Tuning a nanobody against a Lokiarchaeota DUF2299 protein

The starting design was a nanobody that sat with all three CDR loops against a DUF2299 family protein from a Candidatus Lokiarchaeota archaeon. Every structure and every rise or fall in affinity described here was computed, not measured. Residues are numbered sequentially along each chain.

Target: MKNLTEAAILERENLSKIILNDFISDNNDSIKSKYLLVIKSRTSDCLKLTIYPLNNNRIIKITLREEKISNENVNILINILKNLNVLHTSGLTSKGSNLFYECYLNYDLLEIEDQSLGIIGISINKLKDLIKNIKIEEITLNKRIDSKNEQLDSEY

Starting nanobody: DVQLVESGGGLVQPGGSLRLSCAASGDTRHINAMGWYRQAPGKQRELVATINIFGSIKYADSVKGRFTISRDNAKNTVYLQMNSLRPEDTAVYYCNAVYILDSGSKLHYWGQGTLVTVSS

Backbone model:
């Protein structure tokens, strides 16, 4: 019977000495991808890392923010997002006064054949018509995540 | 309507550099890609470089490694840094912006062009 989860308790003082690969490696049949996408999510009580194996490094992040979005427009938004083949999402937060949503796309899986983006471009235009505050940025390869996170966000 | 205004052209010696700018104004939200084309006398207009809203870049083979396209989304402006210029780069350089319509058809907007002359 295969485990659904694995866990370890680690002394915090030794955290800088722990090699992440030792925790995520599979000794028998690991997927040998060239890249990893590492997504850090934070709550007040925990830090989550979600790690995706990637054969390529062209990842697009889309950030949406809107004040007071109707339930009708949330449904329209969800249908548009289905056309984008989203790899990862923060989930929708539509309760209260603000929408906040982030998603990550694998560019090479978007079946884009020319620079006008084709049918994906139509979906992006529909997002822009529905949501005033939209940011689109490419996540680039970074050997030191902490230093590049600040610069990447500030440039786009 | 979208309006494109180029600047930065001029006369330069072989091996020199120029930087072109193109500012887009008007209804710019549905621009899916921007870029540069060039047209030498007696020749058809040809692609030089494009960048789409996802940041994907394409260059003509003849300029790869010498030219760099970039953009400033806050200013709706694209730039073409042209290094190691050669006499065959002499042309009128046109800024281009591409819309995609709901039908799937493409609409191209063009600037007036800026002349780049590379000669001794």
């Amino acid at each position: 019977m295969k485990n659904l989860t694995e866990a370890a308790i680690l002394e915090r003082e030794n955290l800088s000495k722990i090699i992440l690969n030792d925790f995520i490696s599979d000794n028998n049949d690991s997927i040998k991808s060239k890249y990893l996408l590492v997504i850090k999510s934070r709550t007040s009580d925990c830090l989550k890392l979600t790690i995706y194996p990637l054969n390529n490094n062209r990842i697009i992040k889309i950030t949406l923010r809107e004040e007071k979005i109707s339930n009708e427009n949330v449904n329209i938004l969800i249908n548009i997002l289905k056309n984008l083949n989203v790899l990862h999402t923060s989930g929708l937060t539509s309760k209260g006064s603000n929408l906040f949503y982030e998603c990550y796309l694998n560019y090479d899986l978007l079946e884009i054949e020319d620079q006008s983006l084709g049918i994906i471009g139509i979906s992006i235009n529909k997002l822009k018509d529905l949501i005033k505050n939209i940011k689109i940025e490419e996540i680039t390869l970074n050997k030191r995540i902490d230093s590049k996170n600040e610069q990447l966000d500030s440039e786009y | 309507d979208v309006q494109l205004v180029e600047s930065g052209g001029g006369l330069v010696q072989p091996g020199g550099s120029l930087r072109l700018s193109c500012a887009a104004s008007g209804d710019t939200r549905h621009i899916n890609a921007m870029g540069w084309y060039r047209q030498a006398p007696g020749k058809q207009r040809e692609l030089v470089a494009t960048i789409n809203i996802f940041g994907s870049i394409k260059y003509a083979d003849s300029v790869k490694g010498r030219f760099t396209i970039s953009r400033d989304n806050a200013k709706n402006t694209v730039y073409l840094q042209m290094n190691s210029l050669r006499p065959e780069d002499t042309a009128v350089y046109y800024c281009n912006a591409v819309y995609i319509l709901d039908s799937g058809s493409k609409l191209h907007y063009w600037g007036q062009g800026t002349l780049v002359t590379v000669s001794s």

In CDR2, F54 lay among nonpolar target side chains, including I60, L117, I124 and I136, while T50, N52 and S56 hydrogen-bonded to target Y107 or Q115. CDR1 met the target helix around N125, K128 and D129. In CDR3, I100 rested on target G118, G121 and I122, and K106 paired with target D114. Each step mutated the incumbent, the best design so far.

The first step combined H30Q, N32S and D102V, and predicted affinity was much lower. H30 and N32 had hydrogen-bonded to target D129 and N125, whereas D102 only grazed the surface. The variant could not be placed reliably, so its own contacts were unknown.

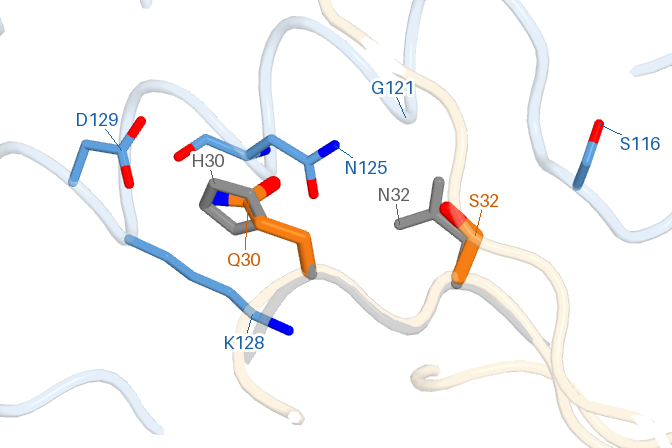
N32S and H30Q on the earlier pose near target N125 and D129, with old side chains gray, new ones orange and target residues blue. The close-ups each come from a single predicted structure, whose polar contacts are dashed; some don't hold up in repeat predictions, and the text doesn't count them.

H30N, T50S and N52H also gave far lower predicted affinity. The original residues had bonded to target D129, Q115 and Y107, respectively. No dependable pose emerged, but polar replacements of different shape may have missed those partners.

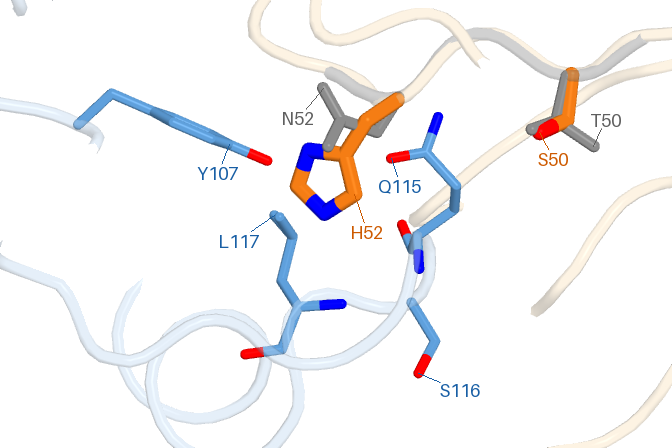
N52H and T50S, overlaid on the earlier pose, beside target Y107 and Q115.

With N32D, G55S and D102S, predicted affinity was again much lower. G55 and D102 had been peripheral, while N32 had bonded to target N125. Aspartate cannot donate hydrogen bonds as asparagine does, a possible cause that the uncertain pose left unconfirmed.

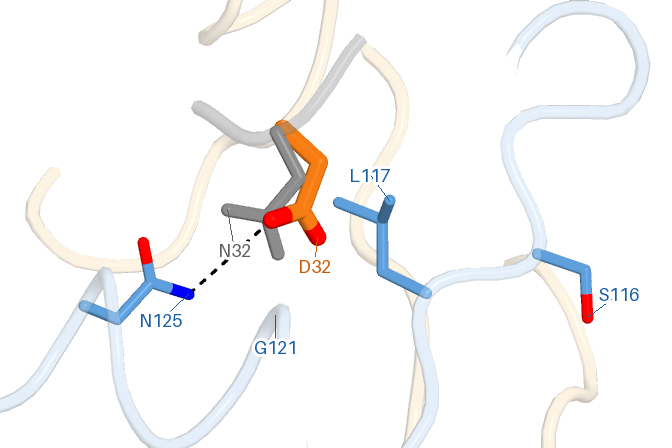
N32D near target S116, G121 and N125.

Next came I53T, F54L and I100N, for which predicted affinity was higher, making this the incumbent. T53 only brushed the target, and L54 kept target I60, Y107, L117 and I124 but reached less of the pocket. N100 bonded to the target's S116 backbone, and CDR1 gained bonds to the backbones of target G121 and K132. These polar gains may have offset the thinner packing.

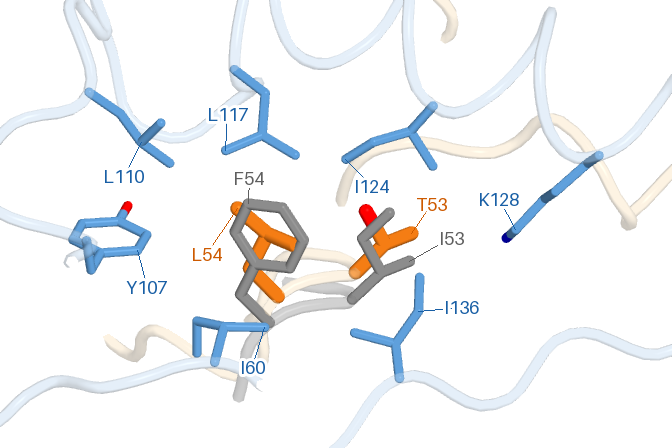
F54L and I53T among target I60, Y107, L117 and I124.

Reverting with L54F and N100I left predicted affinity far lower, without a credible pose. The step removed the asparagine that had bonded to target S116 and left T53 as the only difference from the start. The threonine therefore seemed unlikely to have produced the preceding gain alone.

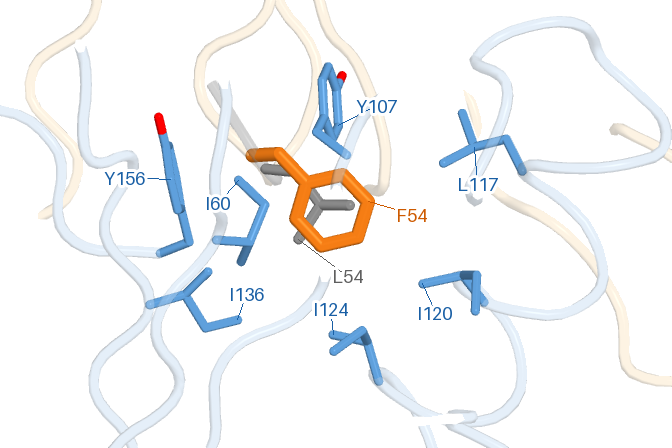
L54F with target I60, Y107, L117 and I136.

Predicted affinity was higher after T53I, L54F and Y99R, and all three were carried forward. I53 again packed against target L117 and I124, and F54 regained target L110, I120 and I136. Fuller burial of nonpolar surface plausibly helped. R99, like the tyrosine before it, scarcely met target N125, so contacts revealed little about its role.

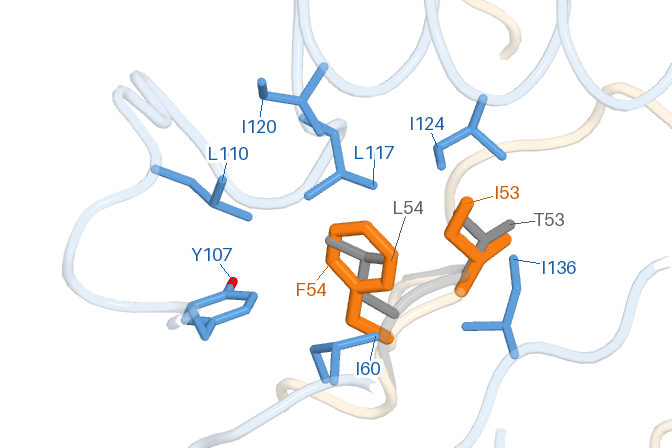
L54F and T53I facing target L117, I120, I124 and I136.

G55Y with N100I produced a new incumbent with higher predicted affinity. Where glycine had made no lasting contact, Y55 lay along the target strand from I136 to E138 and bonded to the I136 backbone. I100 gave up the bond to target S116, but covered target G121 and I122 and bonded through its backbone to target N125. Either mutation could have supplied the gain.

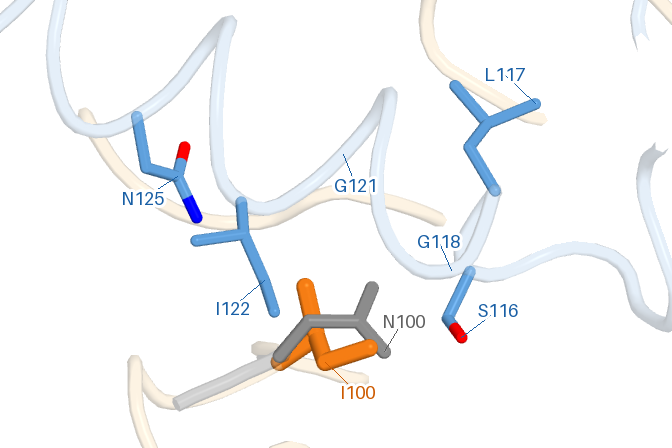
N100I beside target S116, G118, G121, I122 and N125.

For R29K, I51F and F54W, predicted affinity was much lower. R29 had bonded to the backbone at target K128, I131 and K132, F54 had filled the pocket, and I51 had been marginal. Tryptophan may have been too bulky, though no trustworthy pose was available to show it.

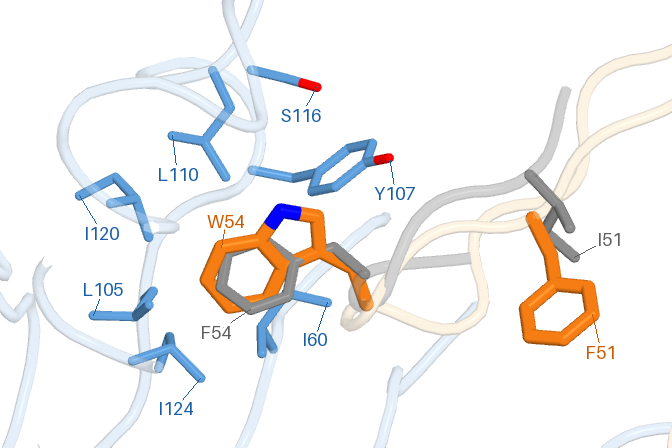
F54W and I51F near target I60, L105, Y107 and I124.

The combination of H30R, F54L and D102F had far lower predicted affinity. It replaced the histidine bonded to target D129, shrank the pocket residue and put a ring at the interface edge. Its placement was unresolved, and since leucine had been tolerated earlier, F54L could not simply be blamed.

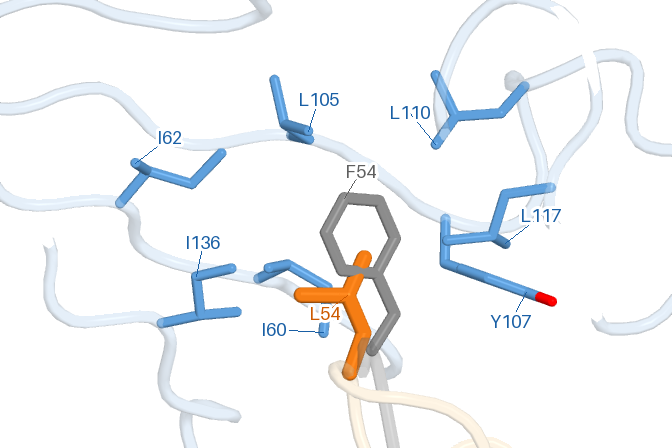
F54L, superimposed on the earlier pose, amid target I60, I62, L105 and Y107.

R29K, Y55D and I100W made predicted affinity much lower. K29 formed a salt bridge with target D129 but lost arginine's bonds to target I131 and K132. D55 hardly reached the strand, perhaps repelled by target E137 and E138. W100 bonded to target S116 but let go of target G121 and N125. The new polar contacts apparently did not repay these losses.

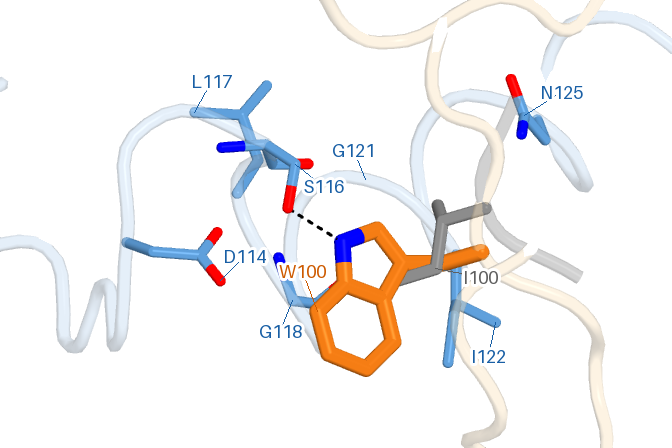
I100W alongside target S116, G118 and I122.

After F54L, Y55F and S56G, predicted affinity was far lower. Besides shrinking the pocket residue, the step removed hydroxyls from Y55, at the target strand, and S56, which had bonded to target Y107 and Q115. Losing those groups may have mattered, but the pose was too uncertain to tell.

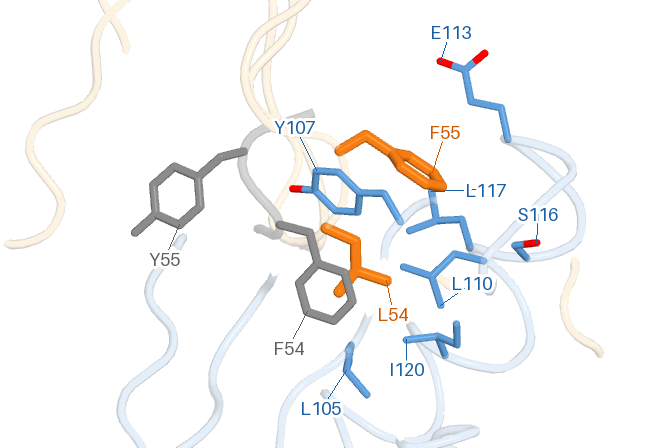
F54L and Y55F with target L105, Y107 and L117.

Much lower predicted affinity also followed I53T, F54Y and Y55Q. All three positions had packed against the target, and all became more polar. The model settled on no clear arrangement, although a hydroxyl buried near target I60 and I62 could have been costly.

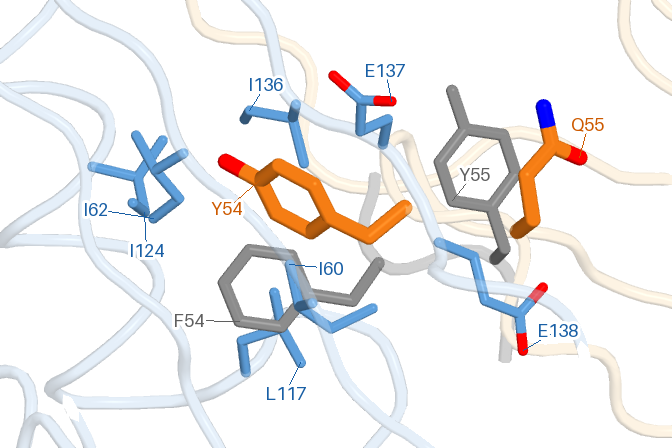
F54Y and Y55Q, set on the earlier pose, near target I60, I62 and I136 to E138.

With H30R, N32L and S56L, predicted affinity was far lower. R30 formed a salt bridge with target D129, but the leucines had no polar side-chain groups to offer. L32 merely touched target G121, losing the bonds to it and to N125, and L56 retained only its backbone bond to target Q115. These lost hydrogen bonds were a likely cause.

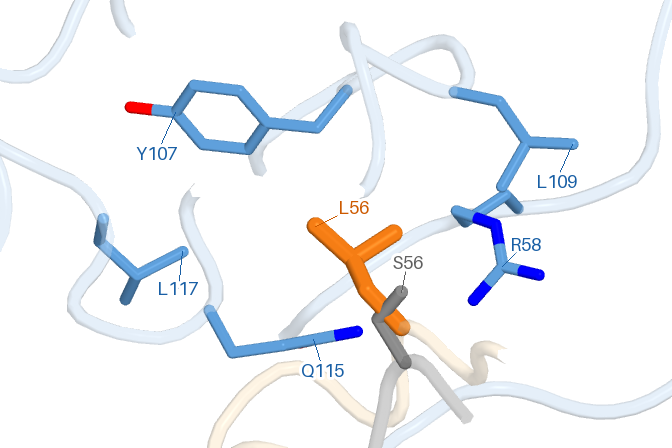
S56L next to target Y107 and Q115.

H30S, Y55D and L101M yielded much lower predicted affinity and no reliable model of the complex. L101 had only skimmed target I122. More probably, serine was too short to replace histidine at target N125 and D129, or aspartate suited the acidic strand poorly.

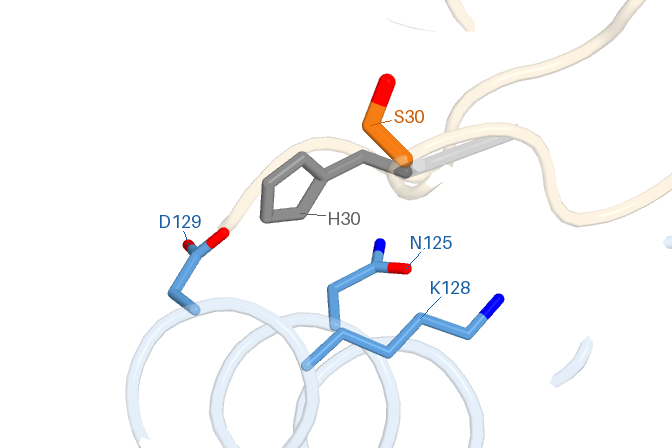
H30S near target N125, K128 and D129.

Predicted affinity was far lower with H30F and N52L. Both put hydrocarbon where polar side chains had bonded, to target D129 and Q115 respectively. Those partners may have been left unsatisfied, though the binding geometry remained undetermined.

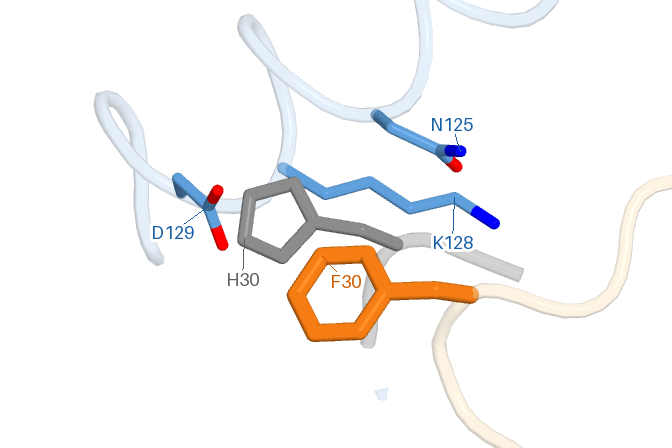
H30F beside target N125, K128 and D129.

The pair F54Q and S56E likewise had much lower predicted affinity. It exchanged the buried ring for an amide, and the small hydroxyl at target Y107 and Q115 for a longer, charged group. Both seemed poor chemical matches, but no convincing pose supported that reading.

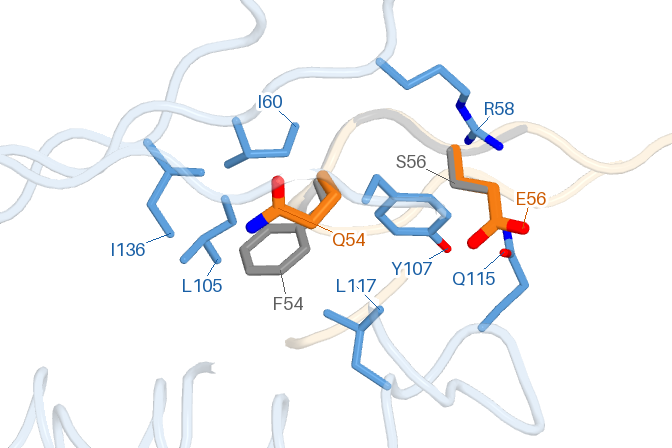
F54Q and S56E, laid on the earlier pose, by target I60, Y107 and Q115.

N32H and I100L gave lower predicted affinity. H32 kept the bond to target N125 but traded the backbone of target G121 for that of S116, and L100 lost target G118. R29 also exchanged its bonds to the backbone of target K128, I131 and K132 for a salt bridge with D129, suggesting that the mutations had disturbed CDR1 more widely.

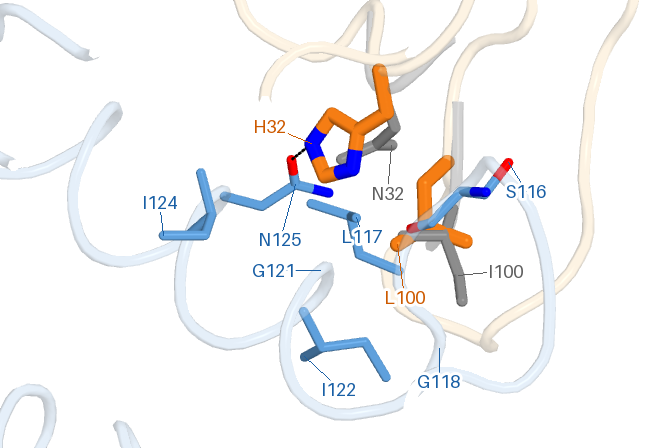
N32H and I100L near target S116, G121, I122 and N125.

The best design overall came from the seventh step. It differed from the start only by G55Y and Y99R, and had a confidently modelled interface and much higher predicted affinity.

Final nanobody: DVQLVESGGGLVQPGGSLRLSCAASGDTRHINAMGWYRQAPGKQRELVATINIFYSIKYADSVKGRFTISRDNAKNTVYLQMNSLRPEDTAVYYCNAVRILDSGSKLHYWGQGTLVTVSS

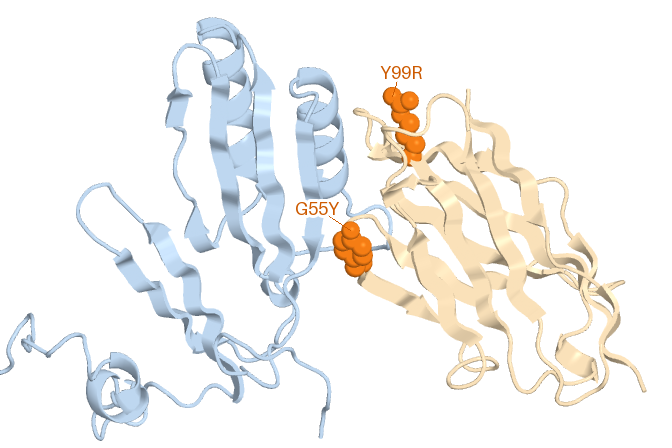
The final complex, with the target pale blue, the nanobody pale orange and the changed side chains as orange spheres.

Because mutations were always made in groups, the preferences at single positions remained inferences. The predictions favored a nonpolar core in CDR2, with F54 in the pocket lined by target I60, I62, L105, Y107, L117, I120, I124 and I136, I53 beside it, and Y55 along the neighbouring strand. Around that core they favored compact hydrogen-bonding residues, T50, N52 and S56, at target Q115 and Y107. The target helix was best met by R29 at the backbone around K128 to K132, H30 at D129, and N32 at G121 and N125. In CDR3, I100 covered target G118, G121 and I122, although asparagine also served, and K106 paired with target D114. R99 was retained without an evident interface role.

The predictions disfavored combinations that put a larger or more polar residue at binder position 54, an acid at 55, or hydrocarbon in place of the hydrogen-bonding residues at 30, 32, 52 and 56. A new salt bridge to target D129 never made up for the contacts lost alongside it.